# Designing a nanobody against DinB

How does a binder grip a surface where oily and charged side chains lie side by side? This helical site on the bacterial damage-inducible protein DinB mixes nonpolar L21, I24 and V84 and aromatic Y80 with basic K18, R22 and K25, acidic D81, and polar N82, N88 and Q92. Covering nonpolar surface can favor binding, but burying a charge without a partner is costly.

Target sequence: MEINDINEFLDYYKKVRKRTLRLIKNIPADKIEWSYHPDKFTFGDLIRHLANTERYMYCENVCFRPSLYSGHGTEFADGYDNIVAYLNEKHQESLEVLSKITPEDLQKKCMTPGGVALRVWKWLRLMAEHEIHHRGQMYTYLGLLGETVPSIYGLTEQEMHANSIKQQQEAQQ

Starting nanobody (VHH): DVQLQESGGGLVQAGGSLRLSCAASGSLVLMEEVGWWRQAPGKEREFVARIELGGTKELADSVKGRFTISIDSAENTLALQMNRLKPEDTAVYYCFAKEGRDYWGQGTQVTVSS

Residues are numbered sequentially along each chain, without an antibody numbering scheme. All structures and binding outcomes here come from computation, and none is measured. Each round makes substitutions in the nanobody and compares the result with the reference, the best design so far.

## Round 1

Problem: What happens with V29T+G54T, which places threonine in both CDR1 and CDR2?

Solution: Predicted affinity decreases sharply, and the model finds no convincing complex. In the reference, binder V29 rests against target V84, and the backbone of binder G54 hydrogen-bonds to target Q92. Threonine makes the first position more polar and the second less flexible, and either change could be responsible.

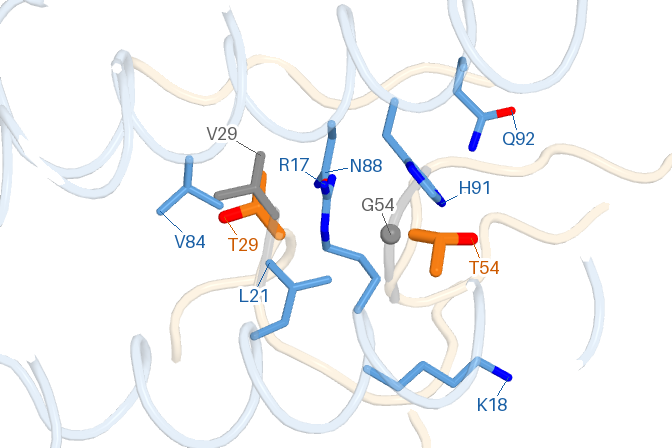
V29T+G54T near target L21, V84, N88 and Q92, with old side chains gray, new ones orange and target residues blue. Throughout, dashed lines are the polar contacts of just the one model drawn; only those that persist from model to model count as bonds in the text.

## Round 2

Problem: How does G55T alone, in CDR2, affect the design?

Solution: It comes out behind in the prediction. Binder G55 only grazes target N88 and Q92, whereas threonine hydrogen-bonds to target H91. The nanobody shifts, with its V29 and S73 gaining contacts to target N88, but its S27 loses a hydrogen bond to target D81, its L30 stops packing against target K25, and its E32 loses a salt bridge to target R22. The new contacts apparently do not repay these losses.

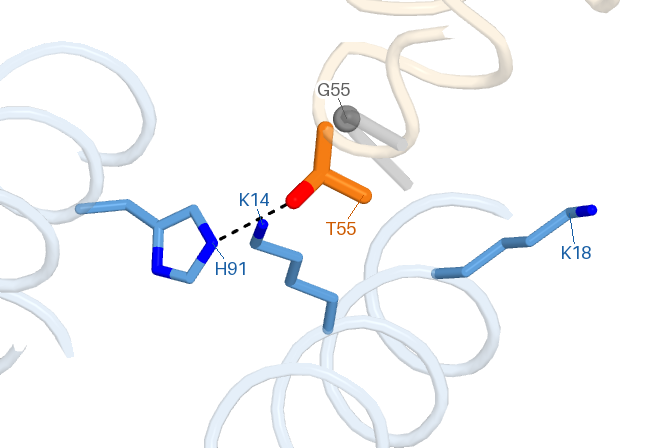
G55T near target K14, K18 and H91, with the old binder laid onto the new pose.

## Round 3

Problem: What does S27W+L30R do in CDR1?

Solution: The pair is computed to be strongly unfavorable, leaving no reliable pose. Binder S27 originally hydrogen-bonds to target D81, while binder L30 lies against target K25, Y80 and V84 and bonds to K25 through its backbone. Tryptophan adds bulk, and arginine brings positive charge toward a lysine, but their effects cannot be separated.

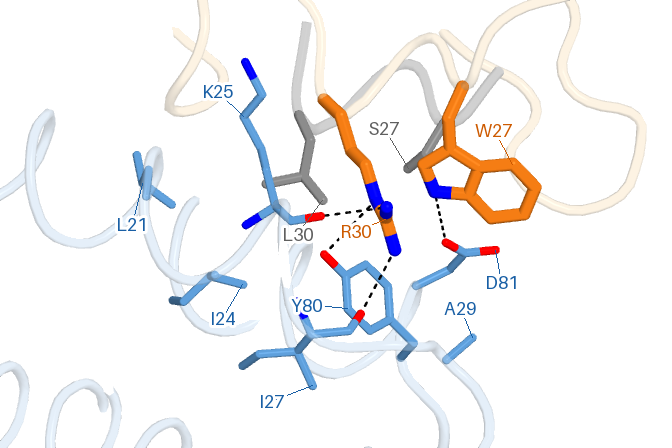
S27W+L30R near target I24, K25, Y80 and D81.

## Round 4

Problem: How does L30Q+G54T, spanning CDR1 and CDR2, compare?

Solution: Predicted binding is greatly reduced, and the placement becomes uncertain. Glutamine puts a polar amide where the binder's leucine covers target Y80 and V84, which plausibly weakens packing. However, G54T, at the backbone contact with target Q92, also appears in round 1 and could contribute both times.

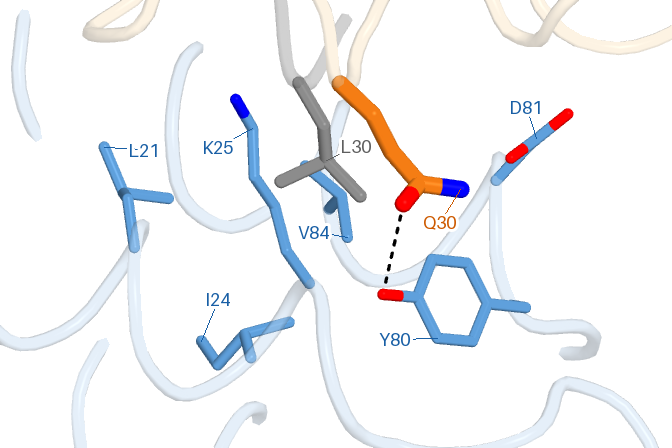
L30Q near target L21, K25, Y80 and V84.

## Round 5

Problem: What follows from L30Y alone, an aromatic substitution in CDR1?

Solution: The design scores below the reference in the prediction. Tyrosine keeps the packing against target K25, Y80 and V84, reaches target L21 and hydrogen-bonds to Y80. Yet the backbone bond to K25 disappears, as do the contacts of binder S27, V29 and E32 with target D81, V84 and K25, respectively. The larger ring seems to fit at its neighbors' expense.

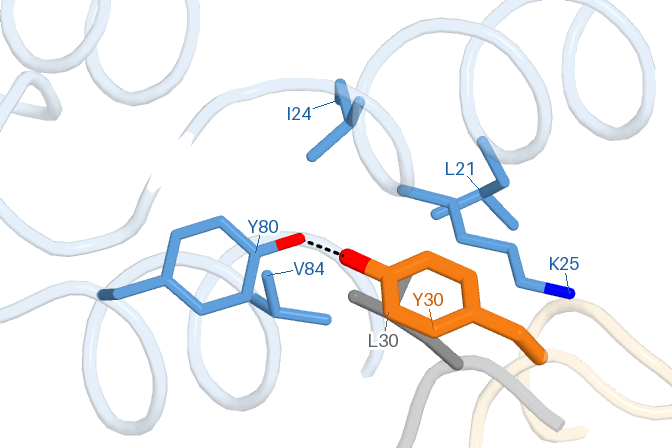
L30Y near target L21, K25, Y80 and V84.

## Round 6

Problem: What is the effect of S27R+L53V, in CDR1 and CDR2?

Solution: Predicted affinity decreases. Binder R27 replaces serine's hydrogen bond to target D81 with a salt bridge and leans on target Y80. Binder V53 touches target K18 and L21, where leucine touches L21 and R22. Meanwhile, binder E32 loses its salt bridges to target R22 and K25, and binder L30 its backbone bond to K25. These losses may outweigh the new charge pair, though neither substitution can be singled out.

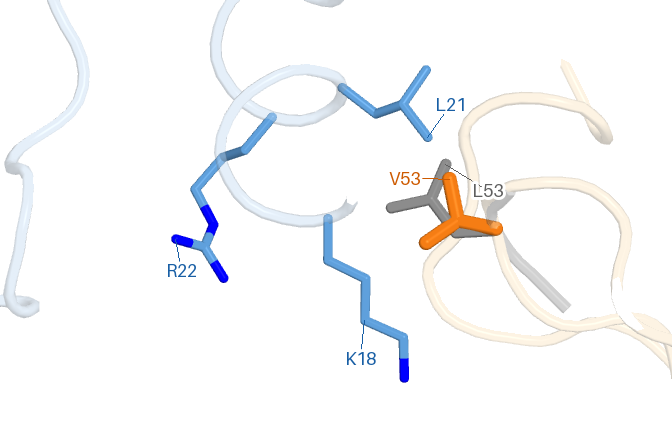
L53V near target K18, L21 and R22.

## Round 7

Problem: How does the design respond to T56S+R101G, in CDR2 and CDR3?

Solution: Predicted binding is improved, and this becomes the reference, carrying both substitutions forward. Binder S56 keeps threonine's hydrogen bond to target Q92, and binder position 101 makes no lasting target contact before or after. Binder V29 gains packing against target D81. The contacts do not clearly explain the improvement or assign it to either substitution.

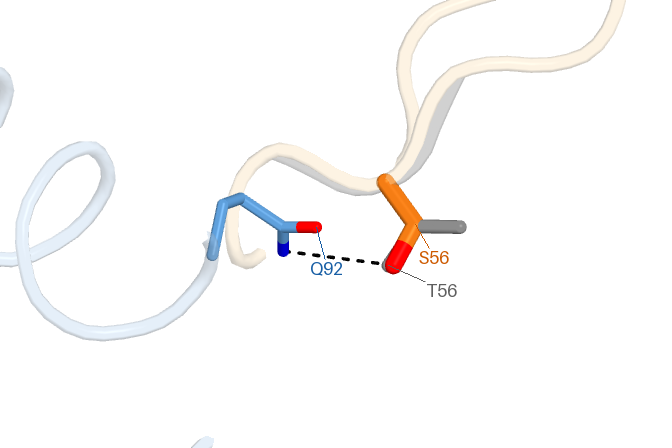
T56S beside target Q92.

## Round 8

Problem: What does L53Q alone do in CDR2?

Solution: It falls far behind in the prediction. In the current reference, binder L53 nestles against target K18, L21 and R22, while glutamine retains only L21. Binder L30 also loses contact with target L21, and binder E32 loses its salt bridges to target R22 and K25. Lysine and arginine have hydrocarbon stems, so this charged patch probably suits leucine better than a polar amide.

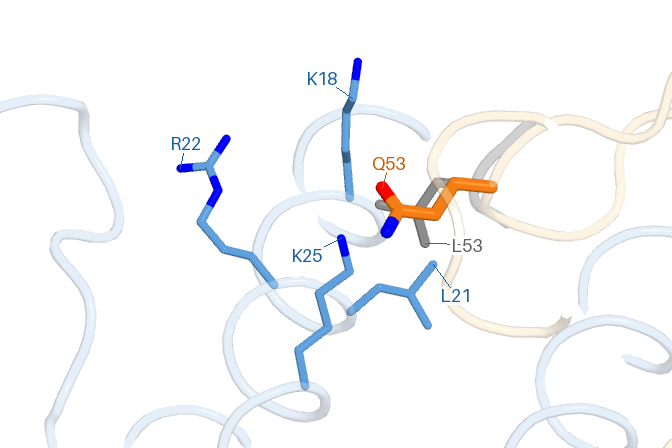
L53Q near target K18, L21, R22 and K25.

## Round 9

Problem: What happens with E52D+L53Q, at adjacent CDR2 positions?

Solution: This design scores far below the reference, with no dependable predicted pose. Binder E52, which forms a salt bridge with target K18 in the starting design, only brushes it in the current reference. Aspartate keeps the charge but shortens the reach. L53Q is already strongly unfavorable in the prediction, and the shorter acid does not rescue it.

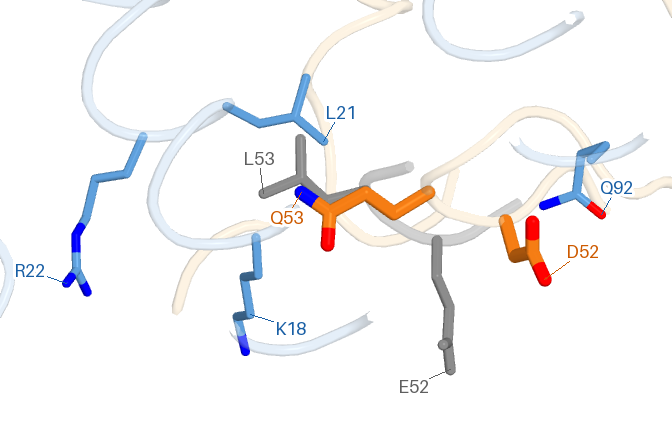
E52D+L53Q near target K18, L21, R22 and Q92.

## Round 10

Problem: How does S27H+G54L, in CDR1 and CDR2, fare?

Solution: Predicted binding is essentially unchanged, so the reference stays. Binder H27 preserves the hydrogen bond to target D81 and adds packing against target Y80 and D81. Binder L54 keeps the backbone bond to target Q92 and reaches target K14, R17, K18 and H91. However, binder L30 loses target L21, and binder E32 loses its salt bridges to target R22 and K25. Gains and losses appear to cancel.

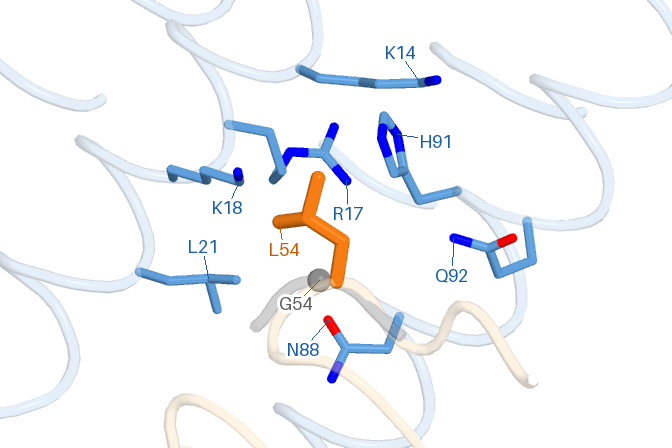
G54L near target K14, R17, K18, H91 and Q92.

## Round 11

Problem: What results from S27D+V29L, both in CDR1?

Solution: Predicted affinity drops steeply, and no credible binding arrangement emerges. Aspartate replaces the binder's hydrogen-bonding serine beside target D81, inviting repulsion between acids. Leucine may also crowd the spot where binder V29 meets target D81 and V84. Either explanation is possible.

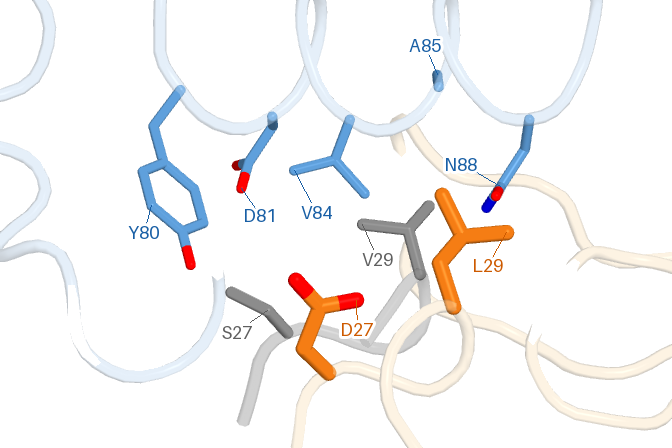
S27D+V29L near target Y80, D81, V84 and N88.

## Round 12

Problem: How does E32W+S56H, in CDR1 and CDR2, compare?

Solution: It is computed to be highly unfavorable, and the model cannot settle on a pose. Tryptophan cannot replace the salt bridges from binder E32 to target R22 and K25, and histidine may disturb the hydrogen bond from binder position 56 to target Q92. Losing the acid is a plausible cause, but it is not tested alone.

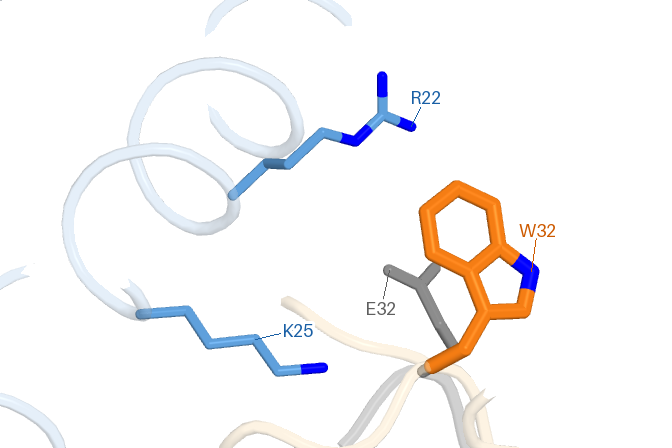
E32W beside target R22 and K25.

## Round 13

Problem: What does S27H do by itself in CDR1?

Solution: It comes out ahead in the prediction and is carried into the new reference. Like serine, histidine hydrogen-bonds to target D81, and its ring also packs against target Y80 and D81. Binder L30 gains contact with target I24. The benefit likely comes from adding packing while keeping the polar bond. Since round 10 starts from the same reference, G54L appears to cancel this gain there.

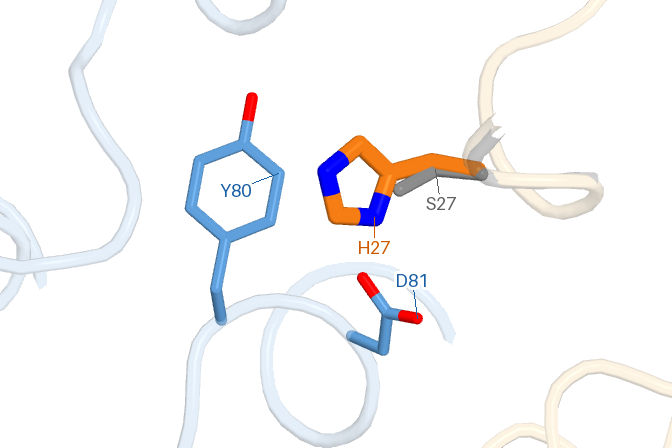
S27H beside target Y80 and D81.

## Round 14

Problem: What is the effect of V29G, which removes a CDR1 side chain?

Solution: Predicted binding is greatly reduced. Binder V29 now sits against target D81, V84 and A85, with a backbone hydrogen bond to target N88. Glycine keeps only that bond. Binder E52 regains its salt bridge to target K18, but binder H27 and S73 stop packing against target D81, and binder L30 loses target I24. Valine therefore seems to help seat its neighbors too.

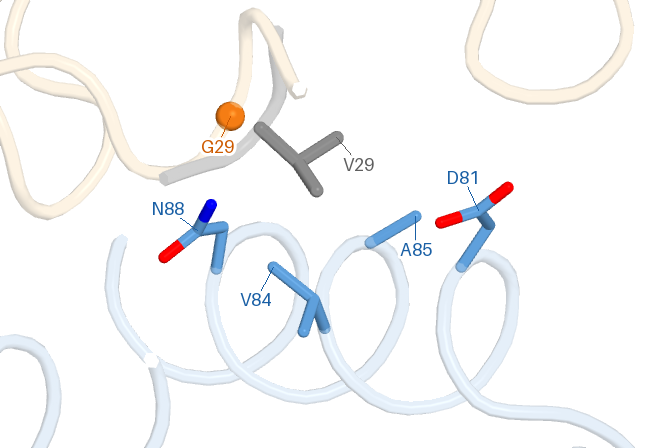
V29G near target D81, V84, A85 and N88.

## Round 15

Problem: What happens with V29Y+L53F, which puts rings in CDR1 and CDR2?

Solution: The pair lands far behind in the prediction, without a trustworthy pose. Binder V29 lies against target D81, V84 and A85, and binder L53 against target K18, L21 and R22. Rigid rings may be too large for these spaces, although the pair cannot show which is responsible.

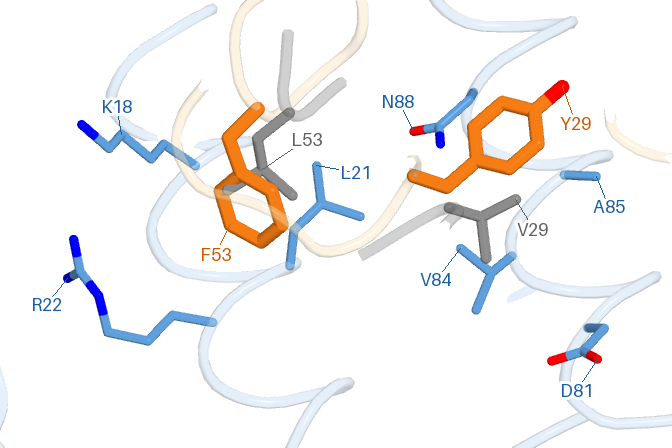
V29Y+L53F near target K18, L21, R22, D81, V84 and A85.

## Round 16

Problem: How does V29N, a polar substitution in CDR1, fare?

Solution: Predicted affinity decreases. Asparagine only skims target V84, A85 and N88, losing valine's packing and backbone bond. Binder E52 pairs with target K18, but binder H27 loses its packing against target D81, L30 its contact with target I24, and E32 its salt bridge to target K25. Alongside V29G, this suggests that the position benefits from nonpolar bulk.

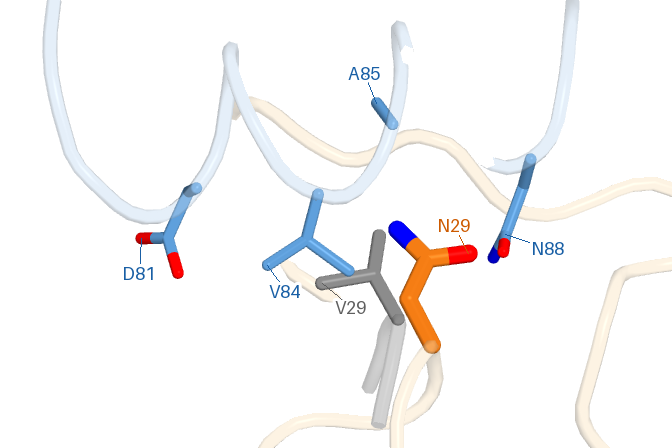
V29N near target D81, V84, A85 and N88.

## What this target wants

The best design carries S27H+T56S+R101G. It scores far above the starting nanobody in the prediction, and its interface is modelled with confidence.

Final sequence: DVQLQESGGGLVQAGGSLRLSCAASGHLVLMEEVGWWRQAPGKEREFVARIELGGSKELADSVKGRFTISIDSAENTLALQMNRLKPEDTAVYYCFAKEGGDYWGQGTQVTVSS

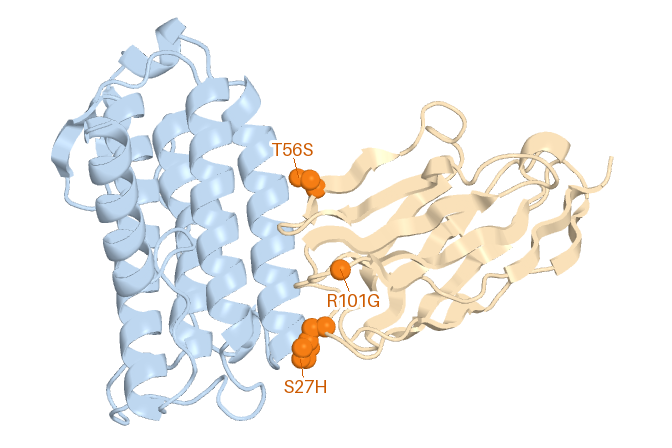
The whole final complex, with the target pale blue, the binder pale orange and side chains that differ from the start as orange spheres.

The predictions favor an interface centered on CDR1. Binder H27 combines ring packing against target Y80 with a hydrogen bond to target D81. Compact, nonpolar binder V29 fits against target D81, V84 and A85, while binder L30 covers target L21, I24, K25, Y80 and V84. In CDR2, binder L53 supplies aliphatic packing against target K18, L21 and R22.

Around this core, the favored design keeps acids at binder position 32, facing target R22 and K25, and position 99, facing K25. The backbone of binder G54 hydrogen-bonds to target Q92, and framework S73 to target N82. Positions 73 and 99 are never varied, and S56 and G101 are supported only as a pair.

The predictions argue against glycine or asparagine at binder position 29, tyrosine at 30, glutamine at 53 and threonine at 55. They also discourage extra contacts that come at the cost of existing CDR1 packing or the salt bridges of binder E32.